Nanobody substitutions against a bacterial DNA repair methyltransferase

The target is a bacterial methylated-DNA--[protein]-cysteine S-methyltransferase.

Target sequence: MVSYQRIYRVVRRIPQGRVATYGQVASLAGLAGHARQVGYALHALPDGTIVPWHRVVNAAGRISARATPGGDLVQRLLLEREGIRLDARGRVSLDQVRWKPRARVGAG

Starting nanobody, numbered sequentially rather than by an antibody scheme: EVQLVESGGGLVQAGGSLRLFCAASGFTVSSYFIAWLRQAPGKRREWVALISPDGELYYADSVKDRFTISRDNAKNTVSLQMNSLKPEDTAIYFCARIAGPNRYLWGQGTQVTVSS

Predicted starting complex, target first:
Amino acid sequence: MVSYQRIYRVVRRIPQGRVATYGQVASLAGLAGHARQVGYALHALPDGTIVPWHRVVNAAGRISARATPGGDLVQRLLLEREGIRLDARGRVSLDQVRWKPRARVGAG
Amino acid sequence: EVQLVESGGGLVQAGGSLRLFCAASGFTVSSYFIAWLRQAPGKRREWVALISPDGELYYADSVKDRFTISRDNAKNTVSLQMNSLKPEDTAIYFCARIAGPNRYLWGQGTQVTVSS
Repeated sequence: MVSYQRIYRVVRRIPQGRVATYGQVASLAGLAGHARQVGYALHALPDGTIVPWHRVVNAAGRISARATPGGDLVQRLLLEREGIRLDARGRVSLDQVRWKPRARVGAG
Repeated sequence: EVQLVESGGGLVQAGGSLRLFCAASGFTVSSYFIAWLRQAPGKRREWVALISPDGELYYADSVKDRFTISRDNAKNTVSLQMNSLKPEDTAIYFCARIAGPNRYLWGQGTQVTVSS
């Protein structure tokens, strides 16, 4: 099975108002220990995607710093419009907003 | 051939108005977040206004209540109405399509110059 499709399936399950870490997405996609692959998969998303890539944050709960001006602003705005608060460093409170799924996303 | 082309820039006196247009080809503007950003001489590019696919509007504090972003789906354009212009609004204005993380399509920009 294409591992990107497994990653996208997991990311689509993240509810509005919740976030997941790159490592959490990797584990649920059957790729434990391969959080870097989640980053690659999100970067490879097609234009116009409905996959909620903005809901994926790093292990500290921080949105990515981006070289492109305004790139981190869009992720921040998308999260804030969902009711998620971010501090000045772009961190969310994972204790309060981390997605806690009940079912494992299977590997094929 | 996916592109964005900005137009409508020019020289205007303080207190005046301008309307900028962003014409899209090769994609549908209502399918993406579309933003206006600006870059003043010697400064970093900063965001100004944003419209979501479902039509929600966002503004930077410095332009709130003076600028209005809007979208015309029939013409496949996004526009920025700029009222009560100030010299500090002088910048190159860019529209951008935000398709995903680190995936931005930029126009070439249009110059707005506000004289006192």

Every structure and binding outcome here is a computed prediction, with no experimental affinity data behind it.

1. The first mutant is G100F+Y104K, both in the binder's CDR3. G100 grazes target W53, while Y104 rests against target T68 and G71 and hydrogen bonds to the G71 backbone. Predicted stability hardly changes. F100 settles against target L42 and W53, but K104 only skims the T68–G71 loop, and binder R103 loses its bonds to target L45 and D47. The added hydrophobic contact may offset those losses.

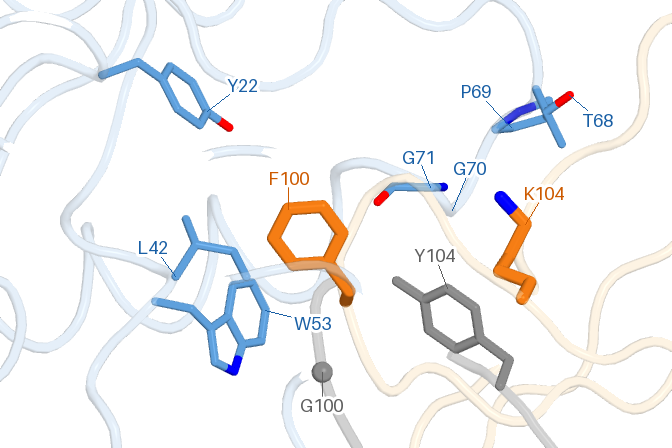
G100F+Y104K near target L42, W53 and T68–G71, with old side chains in gray, new ones in orange and target residues in blue. Here and below, any dashes link polar atoms that lie close in one sampled model; a bond that most other predictions lack is treated as absent in the text.

2. Y58F+R97K alters the binder's CDR2, where Y58 brushes target R81, and CDR3, where R97 lies against target D47 and forms a salt bridge with it. The pair is predicted to be neutral. F58 sits closer against R81 and K97 keeps the salt bridge, suggesting that either positive side chain can serve D47.

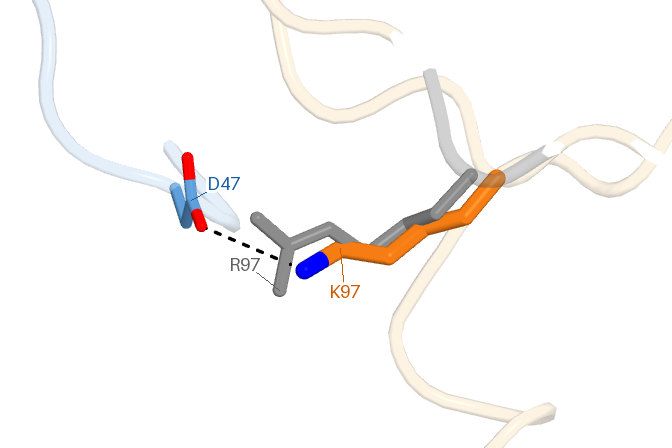
R97K beside target D47.

3. A99L+R103N changes two CDR3 residues. A99 touches target D47, and R103 makes a salt bridge to D47 and hydrogen bonds to the backbone of target H43 and L45. There is no clear predicted gain or loss. L99 only grazes D47 and N103 finds no lasting partner, while binder Y104 gains a hydrogen bond to the target G70 backbone. The arginine seems dispensable despite its polar contacts.

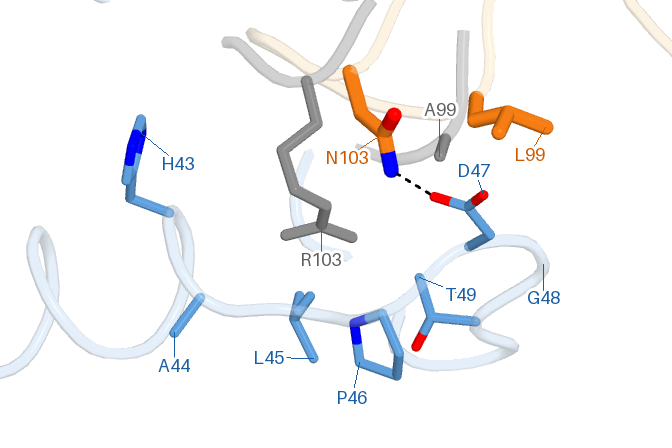
A99L+R103N along target H43–T49.

4. In Y58F+A99P, the binder gives up the tyrosine that brushes target R81 and the alanine next to target D47. The modelled complex is about as stable as before. F58 now leans on target L77, P99 keeps the D47 contact, and binder R103 loses its hydrogen bond to target L45. Position 99 apparently tolerates a rigid backbone.

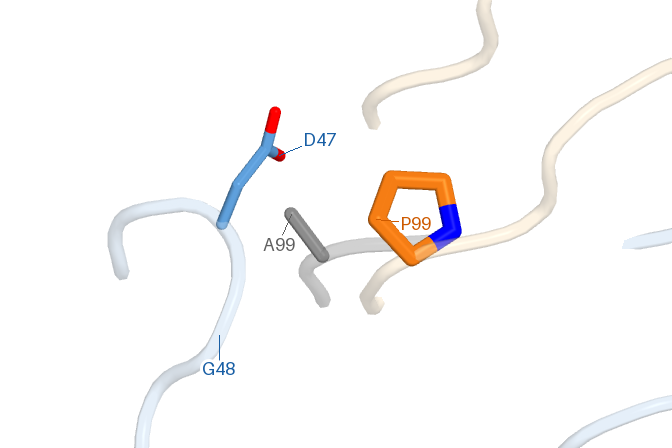
A99P next to target D47 and G48.

5. Y32K+P101I replaces a CDR1 tyrosine lying against target D47 and G48, and a CDR3 proline lying against target L42 and W53. The prediction stays level with the running best. K32 touches D47 without forming a salt bridge. I101 keeps both hydrophobic partners and adds a backbone hydrogen bond to target H43, so it may simply be doing much the same job as proline.

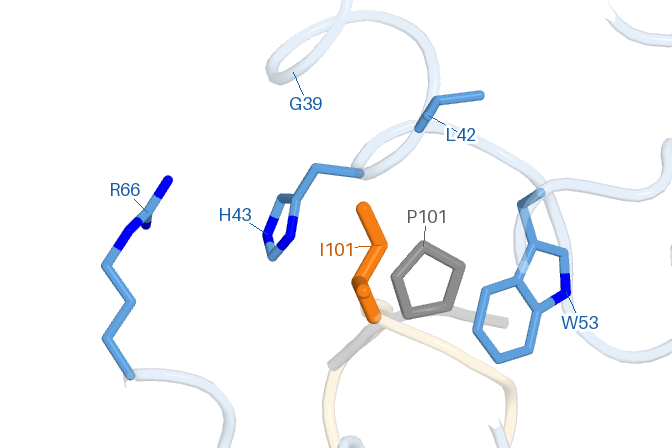
P101I among target L42, H43 and W53.

6. Next comes G100A+N102L in CDR3. G100 has only a glancing contact with target W53, while N102 sits against target H43 and R66 and hydrogen bonds to R66. Predicted stability is essentially unchanged. A100 just reaches target L45 and W53, L102 keeps both neighbors without the hydrogen bond, and binder W106 leaves target T68. A methyl group at 100 may be too small to add much.

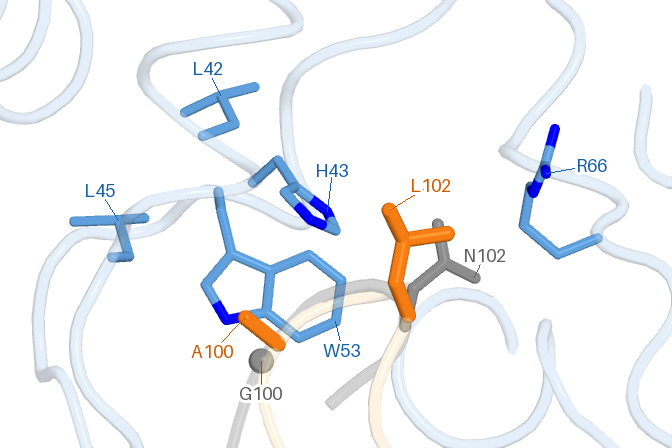
G100A+N102L near target H43, L45, W53 and R66.

7. G100T+P101M swaps the glycine that grazes target W53 and the proline that contacts target L42 and W53. This mutant is predicted to stabilize the complex and becomes the running best. T100 rests on W53, and M101 spans L42, H43 and W53, with a backbone hydrogen bond to target R66. Binder N102 now bonds to the target G71 backbone, while Y104 switches from G71 to G70. Fuller coverage of the hydrophobic surface around W53 is a likely reason, though neither substitution can be credited alone.

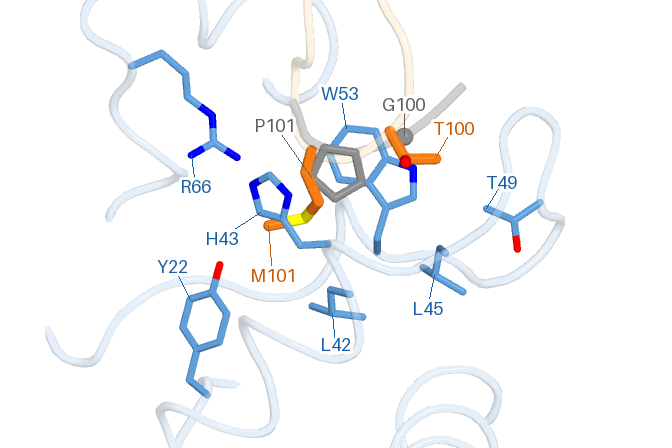
G100T+P101M with target L42, H43, W53 and R66.

8. On this new background, M101I+N102R replaces the methionine spanning target L42, H43 and W53 and the asparagine bonded to target G71. The predicted effect is negligible. I101 touches target W53 and S64, and R102 lies against H43. Elsewhere, binder L37 takes over from R45 at target P69, and binder Y32 and R103 lose hydrogen bonds. The contacts seem to be redistributed more than improved.

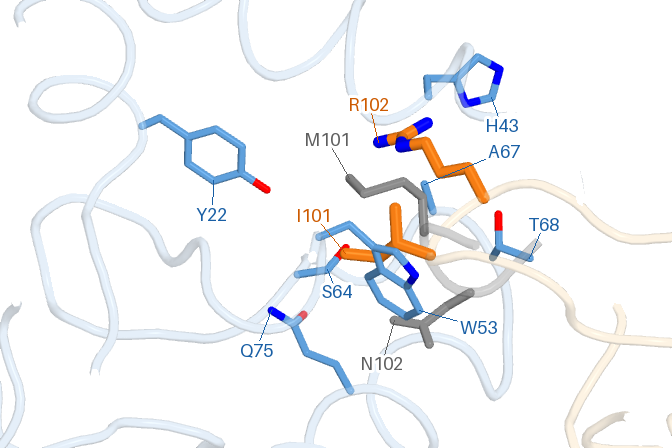
M101I+N102R near target H43, W53 and S64.

9. D54E+N102F+R103N spans CDR2 and CDR3. D54 forms a salt bridge with target R81, N102 bonds to target G71, and R103 engages the target H43 backbone and D47. The result is a large predicted gain, and all three substitutions are carried forward. E54 keeps the salt bridge, F102 lies against target L42 and H43, and N103 hydrogen bonds to the target L45 backbone. Binder M101 leaves L42 and H43, while binder L37, W47 and L50 pick up target P69, G70 and V74, respectively. An aromatic ring at 102 may help the whole binder seat better, but its share cannot be separated out.

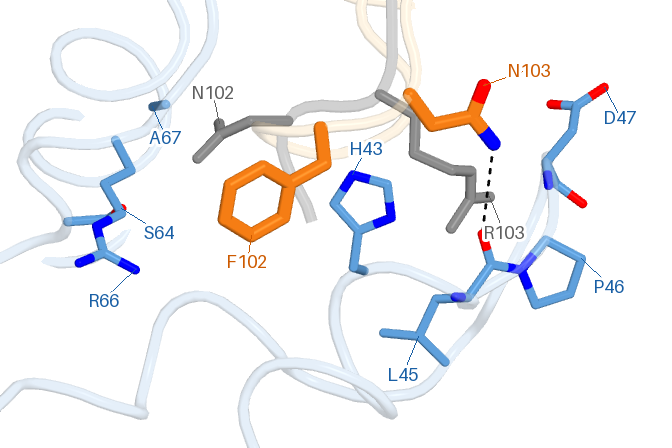
N102F+R103N near target H43, L45, D47 and R66, with the old binder superimposed on the new pose.

10. M101P+Y104T is tested on the new running best. Here M101 contacts target W53, S64, G71 and Q75, and Y104 lies along the target loop, hydrogen bonding to the backbone of T68, P69 and G71. The pair is predicted to destabilize the complex. P101 keeps W53 and G71 and gains A67 and hydrogen bonds to T68, but no longer reaches S64 or Q75. T104 has only a hydrogen bond to T68. The shorter side chains probably cover too little of the site.

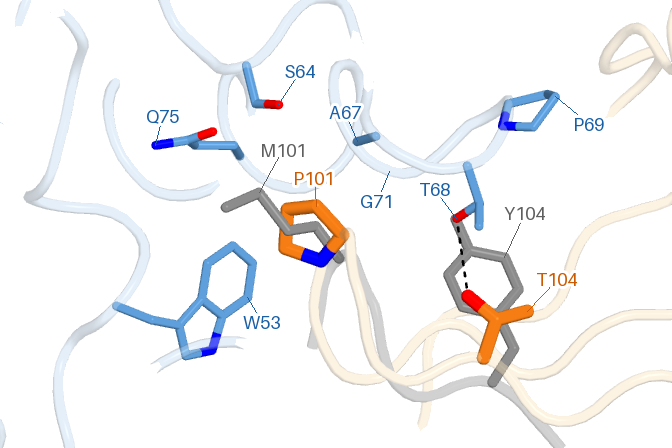
M101P+Y104T around target W53, S64, A67, T68 and Q75.

11. F102N+Y104I removes the binder rings that rest against target L42 and H43 and along the target's T68–G71 loop. A predicted loss follows. N102 touches only H43, and I104 touches T68 without the backbone hydrogen bonds. Binder W47 also loses target G70, and M101 loses G71 and Q75. Reduced hydrophobic contact and the missing bonds could both contribute.

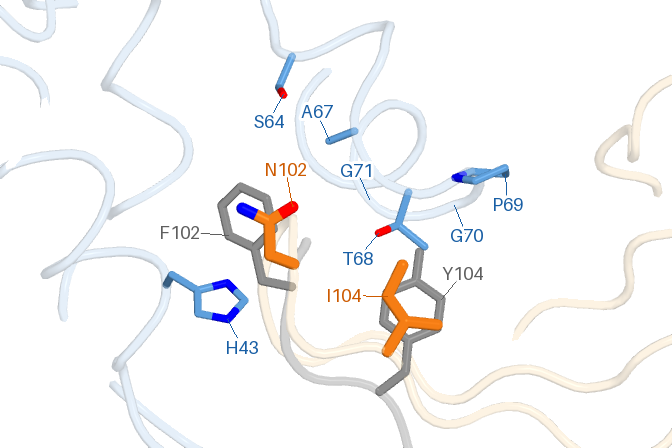
F102N+Y104I beside target H43 and T68–G71.

12. R97T+F102W changes the CDR3 arginine paired with target D47 and the phenylalanine against target L42 and H43. This is predicted to destabilize the complex severely. T97 has no lasting contact, whereas W102 keeps both partners. Binder M101 and Y104 gain hydrogen bonds to target T68, and W106 loses touch with it. The missing salt bridge is the likelier cause, since lysine kept it at no evident cost in mutant 2, though tryptophan's bulk may also matter.

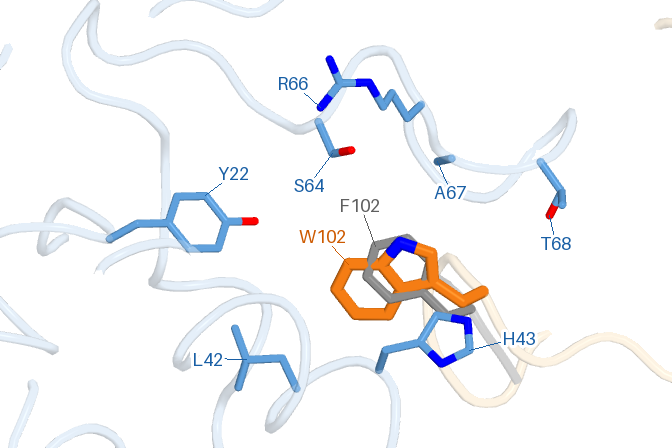
F102W among target L42, H43, S64 and R66.

13. S52D+M101F replaces a CDR2 serine hydrogen bonded to target R81 and the methionine touching target W53, S64, G71 and Q75. The prediction is a loss of stability. D52 fails to engage R81 despite its opposite charge, and binder E56 loses its salt bridge there. F101 contacts L42, W53 and Q75 but not S64 or G71, and binder L50 leaves target V74. Another acid may be unwelcome near binder E54 and E56, or the rigid ring may fit less well than methionine.

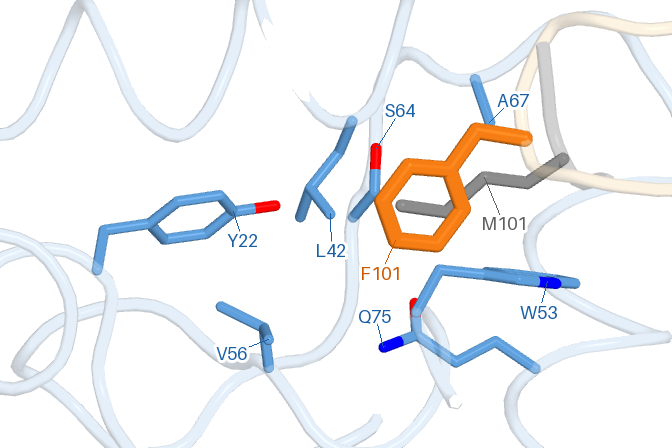
M101F near target L42, W53, S64 and Q75.

14. Y32Q+Y104R substitutes two binder tyrosines, one now just brushing target D47 and the other bonded to the target's T68–G71 backbone. Predicted stability holds steady, and the running best is kept. Q32 makes no persistent contact, while R104 turns to target H43 and hydrogen bonds there. Binder N103 takes up T68, although L50 and M101 lose contacts. These replacement bonds may explain why giving up Y104 is tolerated here.

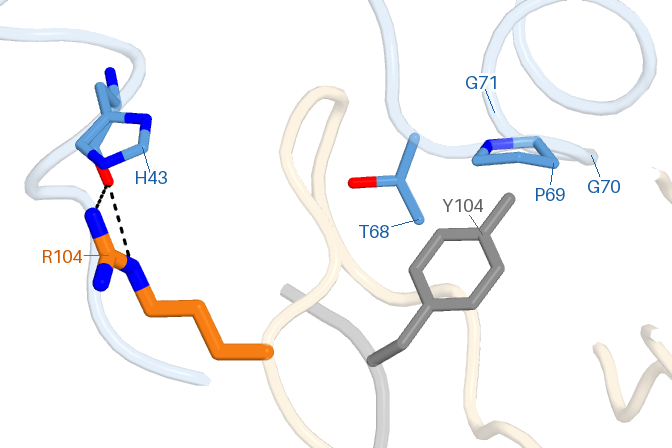
Y104R with target H43 and T68–G71.

15. Y58H+A99I alters CDR2 Y58, now against target L77, and CDR3 A99, against target D47. The pair is predicted to stabilize the complex greatly and becomes the running best. H58 contacts both L73 and L77 on the target helix, and I99 stays with D47. Binder F102 adds target S64 and R66 and a backbone hydrogen bond to T68, while L50 loses V74 and E56 its salt bridge to R81. A closer fit at the helix and around F102 is plausible, but the contacts do not fully explain a gain this large.

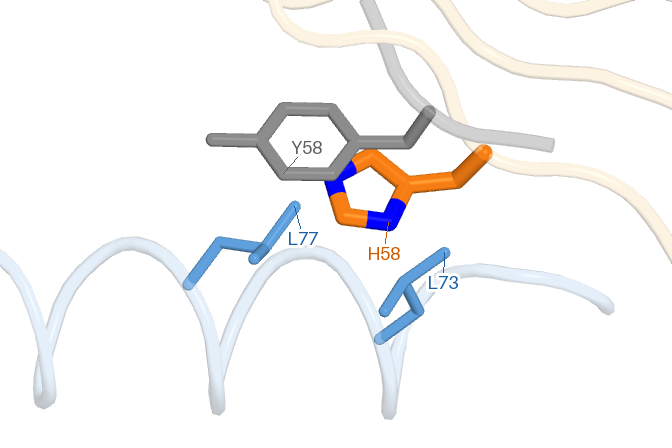
Y58H against target L73 and L77.

16. E56P+T100V changes a CDR2 glutamate that now only grazes target L77 and the CDR3 threonine resting on target W53. It comes out as a predicted loss. P56 has no stable partner, yet V100 touches both L45 and W53, and binder L50 and M101 gain target V74 and A67, respectively. The contacts do not account for the result. Proline may strain CDR2, or the threonine hydroxyl may matter.

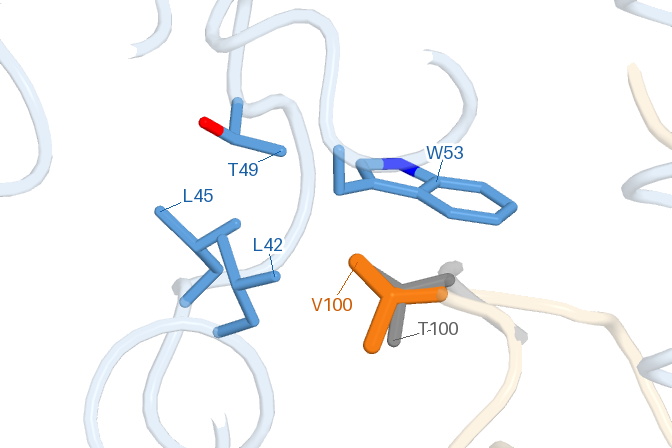
T100V near target L42, L45, T49 and W53.

The best design overall is mutant 15, which carries D54E+Y58H+A99I+G100T+P101M+N102F+R103N. It is a large predicted gain over the start, and its interface is modelled with confidence.

Final sequence: EVQLVESGGGLVQAGGSLRLFCAASGFTVSSYFIAWLRQAPGKRREWVALISPEGELHYADSVKDRFTISRDNAKNTVSLQMNSLKPEDTAIYFCARIITMFNYLWGQGTQVTVSS

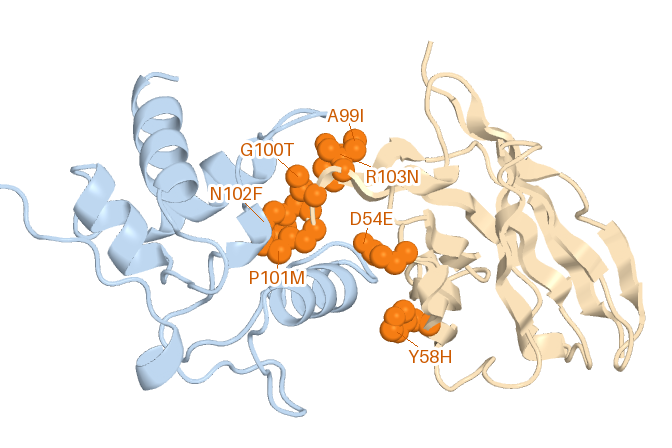
The final complex, with the target in pale blue, the binder in pale orange and side chains that differ from the start as orange spheres.

The predictions favor a binder whose CDR3 covers the target's surface around L42, H43 and W53. Threonine at 100 and a long, flexible methionine at 101 suit W53, while phenylalanine at 102 reaches from L42 and H43 to S64, R66 and A67. The target's T68–G71 loop offers backbone hydrogen bonds, which binder Y104 takes up, although arginine at 104 is tolerated with other partners. The target helix bearing L73, V74, L77 and L78 favors nonpolar or ring-shaped side chains, supplied by binder F33, W47, L50, H58 and I98. Two charge pairs complete the site: a positive residue at binder 97, with I99 alongside, for target D47, and an acid at binder 54 for target R81.

In the final design's context, the predictions argue against removing the charge at 97, shortening the side chains at 101, 102 or 104, and introducing D52, P56, V100, F101 or W102. Each of these was tried alongside another substitution, so the cautions apply most firmly to the pairs. Extra salt bridges are not a goal in themselves: those from binder R103 and E56 both disappear in mutants with large predicted gains.